Minibinder variants against molybdenum cofactor guanylyltransferase

The site on molybdenum cofactor guanylyltransferase from Rhizobium meliloti combines a strand, parts of neighbouring helices and loops, and a few small hydrophobic side chains among charged ones. A binder has to cover the nonpolar surface while replacing the hydrogen bonds that nearby polar groups would otherwise make with water.

Target sequence: MTGAPSHATFPPAVILAGGLSSRMGRPKAGLVLGGRSMLTRVIERLRPQVAGIAINLNADPDPASAFGLEVVPDTIPGFVGPLAGILAAMRHTVRKSPGASHVLTVPVDTPLFPKSLAARLKTAITSGGEIAVAFSAGEMHPLFALWPVALADDLEAWIHADEKRRVRAFIARHESATVEFPLIPTAAGPLDPFFNINTPEELRQAEAWLPYLEDREP

Starting minibinder, 89 residues: GVIRFVGVPEEDQRRFLDLLRRLKPSDADRMLSALRNVQPDPGEDLTFFKQYFLETQDGERVRLLVYFRKKPSGDVEILEASHSSLDDE

Structure prediction before any mutation:
Amino acid sequence: MTGAPSHATFPPAVILAGGLSSRMGRPKAGLVLGGRSMLTRVIERLRPQVAGIAINLNADPDPASAFGLEVVPDTIPGFVGPLAGILAAMRHTVRKSPGASHVLTVPVDTPLFPKSLAARLKTAITSGGEIAVAFSAGEMHPLFALWPVALADDLEAWIHADEKRRVRAFIARHESATVEFPLIPTAAGPLDPFFNINTPEELRQAEAWLPYLEDREP
Amino acid sequence: GVIRFVGVPEEDQRRFLDLLRRLKPSDADRMLSALRNVQPDPGEDLTFFKQYFLETQDGERVRLLVYFRKKPSGDVEILEASHSSLDDE
Repeated sequence: MTGAPSHATFPPAVILAGGLSSRMGRPKAGLVLGGRSMLTRVIERLRPQVAGIAINLNADPDPASAFGLEVVPDTIPGFVGPLAGILAAMRHTVRKSPGASHVLTVPVDTPLFPKSLAARLKTAITSGGEIAVAFSAGEMHPLFALWPVALADDLEAWIHADEKRRVRAFIARHESATVEFPLIPTAAGPLDPFFNINTPEELRQAEAWLPYLEDREP
Repeated sequence: GVIRFVGVPEEDQRRFLDLLRRLKPSDADRMLSALRNVQPDPGEDLTFFKQYFLETQDGERVRLLVYFRKKPSGDVEILEASHSSLDDE
């Protein structure tokens, strides 16, 4: 591993992989980006930035598919969306990393996120109750965030209040810092590091961008 | 570092400065310190939106949104600031 960033501590992290299994579901389950699975790419990109990684998986977790990482199921029964995974990440972090004030989440469908993600989000936090969240191209990416673990009880109450359970609406209730990340100009078009990959067309676009990330990303 | 307005209409500047005068001193200090204490990047300007929940000396609860640029020097350029009363919601 190359030298750590200038910070003395890295946050713990949880990959939001909801519904992911050893087979990855049907036509999109085996999505391979440039010869490696999306989950593998997320793990490899995230590991240098964080103190440890767990995976939030819901239905049918398979220990072999967790790549030797701890699997953290939702703590709320039924499918209630990404807030349930974020809550599980907070609760897990309180138990497993009791000195950590925040937990980083990243989704599995967005493997091109910045190598500077954790460091940039951390520099924006100036109080322990503050949510830090990524932004690019005029859009907030709420699953890419540092969450105060102290908000777990408030988040659980929010989920049970039968709101629409939108992640942006939860963020709007709390002090926060939104951090802008630039697009990367490339010959294959401007690269949004928060580009989601869900279709074959999106996969082809991401493959066209890979050479620019591996050779030139700061 | 220095905090300054860049491109903000004078009326909005006055509204922000008036809010600062009305805030509980601890909340005003917390908000201003938060802007100053965002770490700069030596190679580039960074931009941020920050949301604060603050209280005035007479008990009004306020949501403040600040869009700002953090210069490598540590200076803060406020590009936009707005606030609204939570008591009117």

Every structure and effect described here is computed, not measured. Each design is made from, and compared with, the best one so far, called the reference. In the starting model, the binder's second strand pairs with the target strand, with backbone hydrogen bonds from binder Thr47, Phe49 and Gln51 to target Glu180, Thr178 and Ser176, respectively.

Phe49→Leu, in the binder's second strand, is predicted to bind more tightly. The ring rests against target Phe135 and Thr178, whereas leucine keeps only the backbone hydrogen bond to Thr178. Lost packing does not explain a gain, though the ring may be awkwardly bulky here. This design becomes the reference.

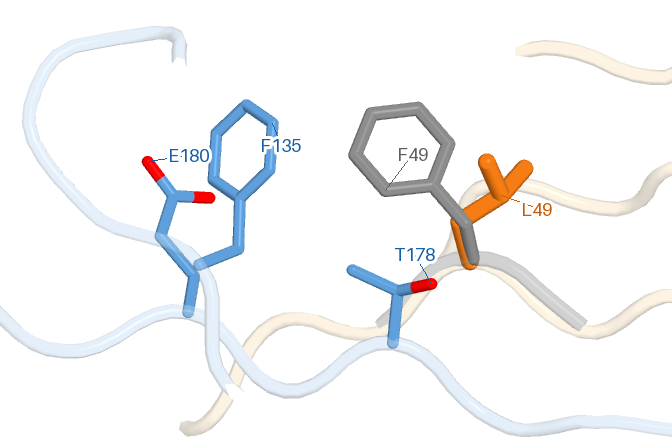
Phe49→Leu near target Phe135, Thr178 and Glu180, with the old side chain gray, the new one orange and target residues blue. Throughout, dashed lines are the polar contacts of just the one model drawn; only those that persist from model to model count as bonds in the text.

Thr47→Ile/Phe48→Val, on the same strand, gives a predicted gain. Isoleucine retains threonine's backbone pairing and packing with target Glu180. Position 48 still meets target Ala124 but trades Val179 for Ala177, and binder Tyr52 gains hydrogen bonds to target Thr126 and Glu130. Both new residues are β-branched and hydrophobic, which may suit a partly buried strand, but neither can be credited alone. Both are carried forward.

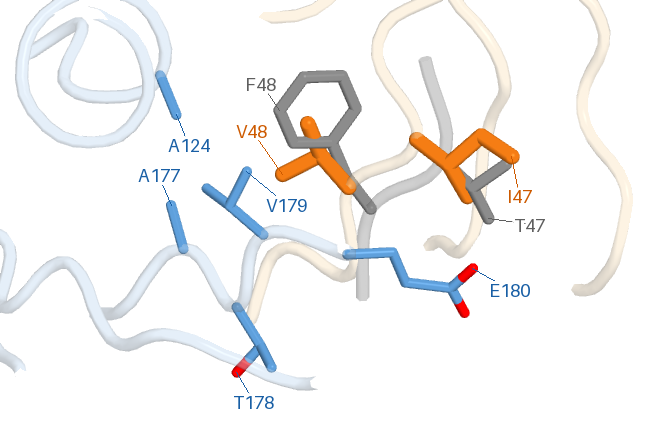
Thr47→Ile/Phe48→Val beside target Ala124 and Ala177 through Glu180.

Arg30→Tyr/Lys50→Asp brings a large predicted loss. In the reference, Arg30 on the binder's second helix forms a salt bridge with target Glu175, while Lys50 on the pairing strand forms one with Glu130 and hydrogen bonds to Thr126 and the Ala124 backbone. The mutant cannot be placed reliably on the target. Removing two positive charges and adding a negative one probably clashes with this acidic patch, though each mutation's share is unknown.

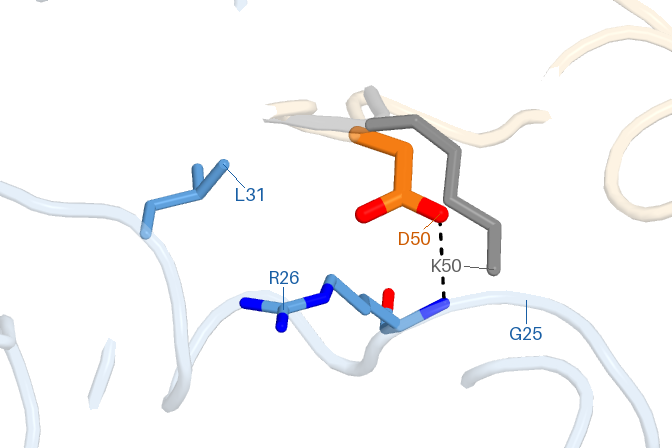
Lys50→Asp, with the old binder laid onto the new pose, near target Gly25, Arg26 and Leu31.

Glu44→Asp/Leu49→Ile is predicted to be harmless, and the reference stands. The shorter acid in the binder loop still reaches target Arg120, and isoleucine preserves the backbone bond to Thr178. Binder Tyr52 loses its target contacts, suggesting that they matter little.

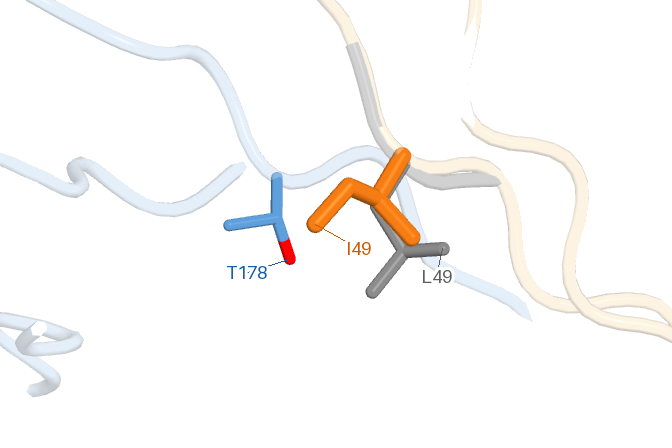
Leu49→Ile opposite target Thr178.

With Leu46→Ile/Phe53→Leu, at opposite ends of the pairing strand, the modelled interaction is about the same. Isoleucine adds target Val179 to the contacts with Arg120 and Thr123, while Leu53 gives up Arg173 but stays against His174 and Glu175. The salt bridge from binder Glu44 also disappears, with no net cost. Neither mutation is kept.

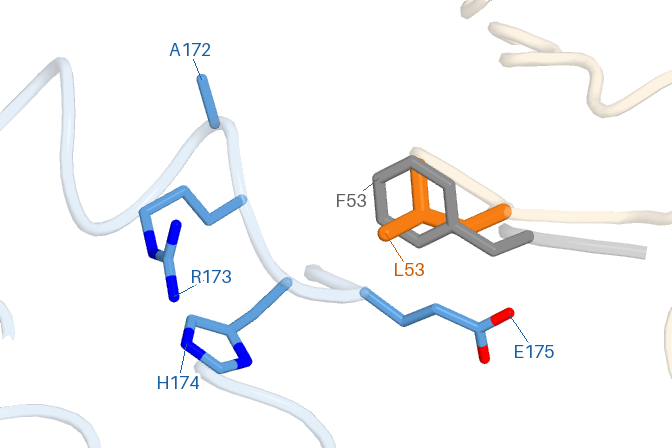
Phe53→Leu beside target Ala172 through Glu175.

The predicted effect of Ala34→Ser/Tyr67→Arg is positive. On the binder's second helix, serine turns a marginal contact with target Thr126 into a hydrogen bond. On the third strand, arginine replaces tyrosine's hydrogen bond and packing against target Glu180 with a salt bridge, plausibly a better match for a carboxylate. The pair enters the reference, even though the contacts of binder Tyr52 fall away.

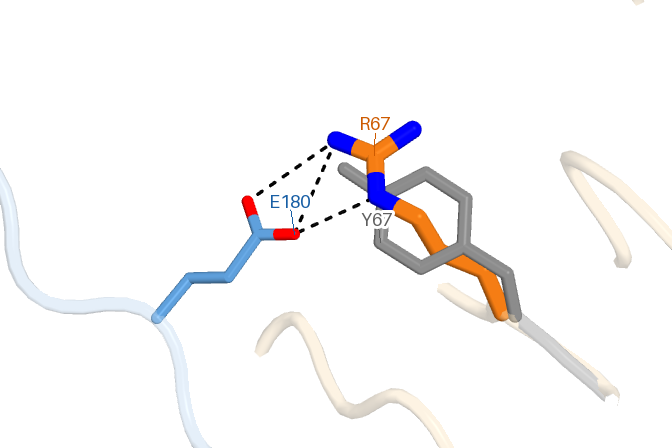
Tyr67→Arg next to target Glu180.

Val48→Asn is predicted to bind more weakly and is dropped. Valine sits against target Ala124 and Ala177, whereas asparagine only grazes the surrounding residues. Binder Val38 also leaves Ala124, and Glu44 loses its salt bridge. The likely cause is a polar amide giving up water in a nonpolar spot with no compensating hydrogen bond.

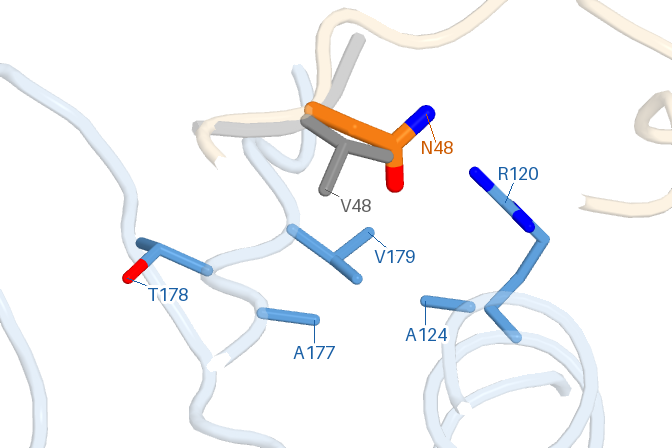
Val48→Asn among target Arg120, Ala124, Ala177, Thr178 and Val179.

Val38→Arg/Gln39→Tyr, in a binder loop, is predicted to be harmful. Valine's contact with target Ala124 is lost, and arginine finds no lasting partner. The backbone of Gln39 hydrogen bonds to target Thr123, but tyrosine merely brushes Thr123 and Ile125. The loop seems to lose its seating, and either mutation could be responsible.

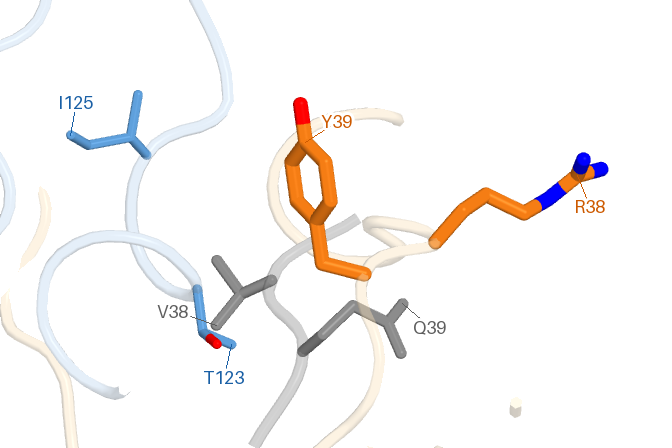
Val38→Arg/Gln39→Tyr near target Thr123 and Ile125, with the old binder laid onto the new pose.

Phe53→Leu/Ser84→Arg leaves predicted binding essentially unchanged. Leucine again loses the ring's contact with target Arg173 while retaining the backbone hydrogen bond to Glu175. Binder position 84, on the fourth strand, has no stable contact with the target as either residue. The reference stays.

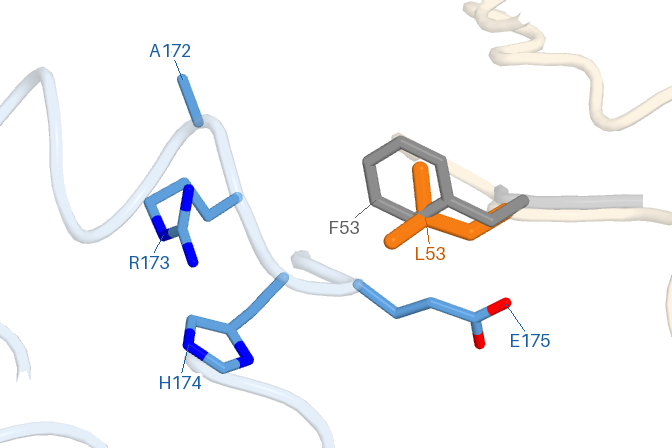
Phe53→Leu facing target Ala172, Arg173, His174 and Glu175.

Ser34→Ala, a return to the starting residue, is predicted to be neutral. The hydrogen bond to target Thr126 goes, while binder Tyr52 regains bonds to Thr126 and Glu130. Because this design retains Arg67, it points to Tyr67→Arg as the main source of that pair's predicted gain. Serine remains in the reference.

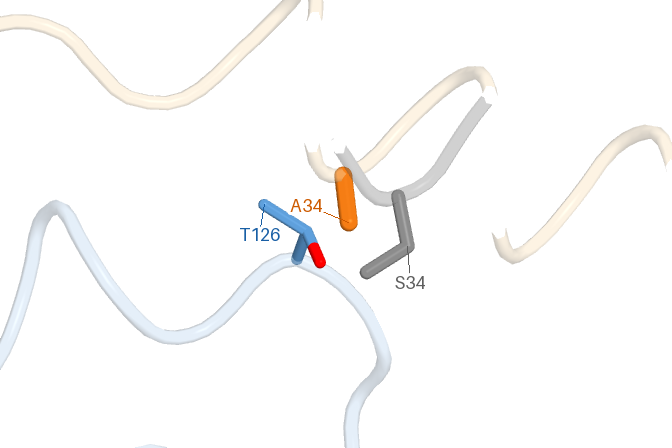
Ser34→Ala beside target Thr126.

Leu46→Gln/Tyr52→Asn yields neither a predicted gain nor a loss and is not adopted. Glutamine exchanges leucine's packing against target Arg120 and Val179 for a hydrogen bond to Thr123, so this end of the strand appears to accept either chemistry. Position 52 only skims target Glu175 before and after.

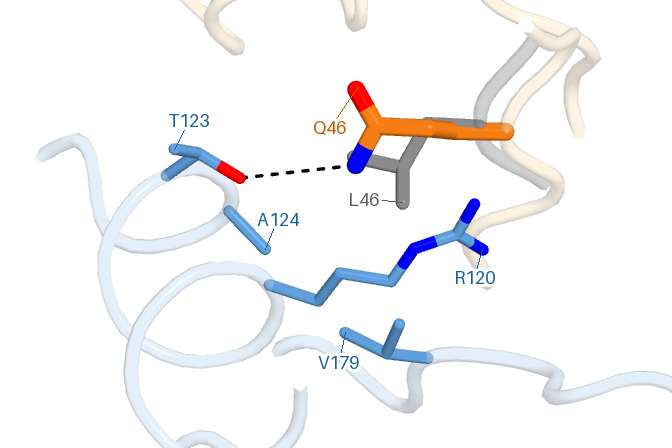
Leu46→Gln among target Arg120, Thr123, Ala124 and Val179.

For Phe53→Arg, the predicted effect is negligible. Arginine keeps the ring's contacts with target Arg173, His174 and Glu175 and adds hydrogen bonds to the backbones of Ala172 and Arg173. These bonds may do little more than replace those made with water. The reference keeps phenylalanine.

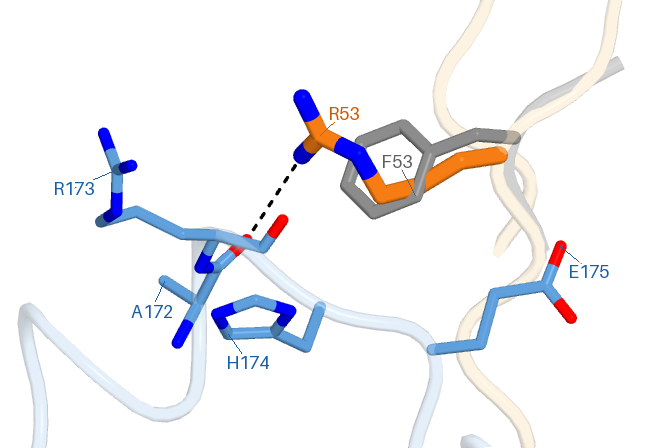
Phe53→Arg alongside target Ala172 through Glu175.

Ser26→Asp/Phe53→Asn is predicted to bind about as tightly as the reference, which stands. Position 26, on the binder's second helix, has no consistent target partner in either form. Asparagine covers less of the target than the ring does, but bonds to the Arg173 backbone and preserves the contacts with Glu175.

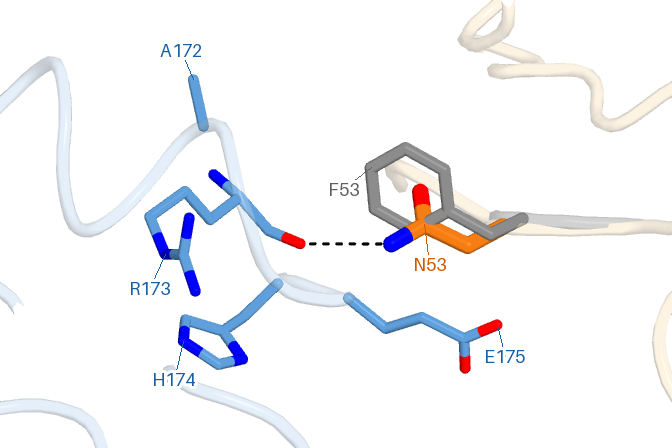
Phe53→Asn near target Ala172 through Glu175.

Under Ser34→Asn/Phe53→Gln, the modelled interaction holds level. Asn34 reaches target Glu130 as well as Thr126, and Gln53 swaps some ring packing for hydrogen bonds to the Ala172 and Arg173 backbones. Extra polar contacts again bring no net benefit, and neither mutation is retained.

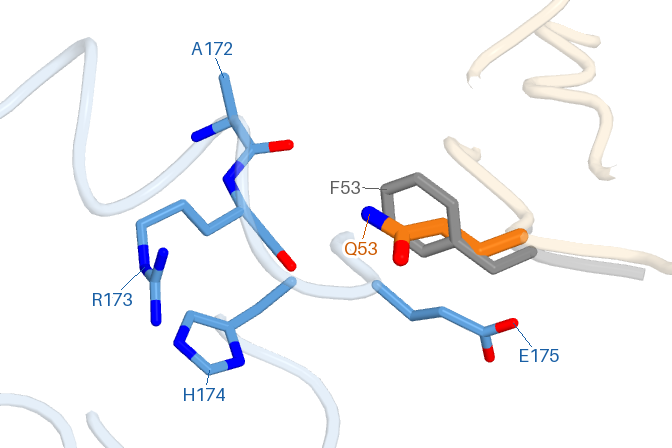
Phe53→Gln next to target Ala172 through Glu175.

Val48→Ala is predicted to be harmless, without displacing the reference. Alanine touches target Val179 in place of Ala124 and Ala177. Set beside the asparagine result, this suggests that nonpolar character matters more here than valine's exact shape.

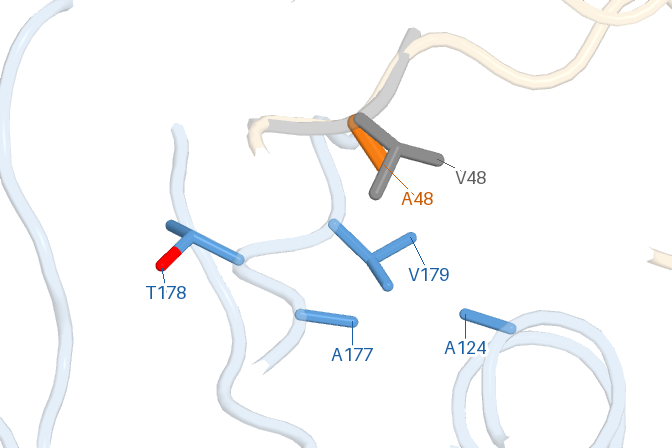
Val48→Ala among target Ala124, Ala177, Thr178 and Val179.

Ile47→Tyr/Leu49→Gln makes no appreciable difference to predicted binding and is not kept. The backbone bonds to target Glu180 and Thr178 persist, and tyrosine lies against Glu180 as isoleucine does. These positions seem to act mostly through their main chain.

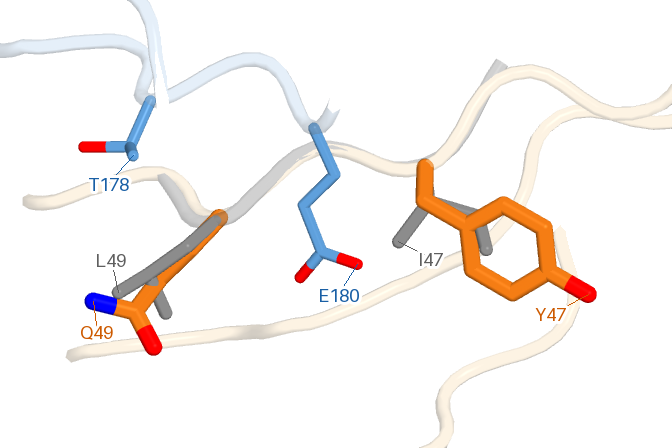
Ile47→Tyr/Leu49→Gln opposite target Thr178 and Glu180.

The best design overall carries Ala34→Ser/Thr47→Ile/Phe48→Val/Phe49→Leu/Tyr67→Arg. It is predicted to bind far more tightly than the start, and its interface is modelled with confidence.

Final sequence: GVIRFVGVPEEDQRRFLDLLRRLKPSDADRMLSSLRNVQPDPGEDLIVLKQYFLETQDGERVRLLVRFRKKPSGDVEILEASHSSLDDE

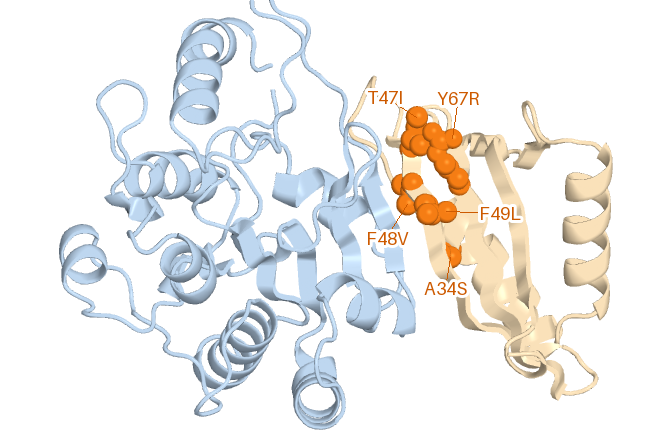
The whole final complex, with the target pale blue, the binder pale orange and side chains that differ from the start as orange spheres.

The predictions favor a binder strand whose backbone at positions 47, 49 and 51 pairs with target Glu180, Thr178 and Ser176. Side chains at 47 and 49 have some freedom, although leucine is preferred to phenylalanine at 49. Binder position 48 is best served by a small nonpolar residue, valine or alanine. Positive charges facing the target's acids are also favored: Arg67 for Glu180 and, on evidence that tests them only together, Lys50 for Glu130 and Arg30 for Glu175.

Binder positions 34, 46, 52 and 53 tolerate the substitutions tried, and extra hydrogen bonds there offer no clear predicted benefit. The predictions argue against a polar residue such as asparagine at 48, against jointly removing the charge at 30 and reversing it at 50, and against bulky replacement of the Val38 and Gln39 pair that holds the binder loop on target Ala124 and Thr123.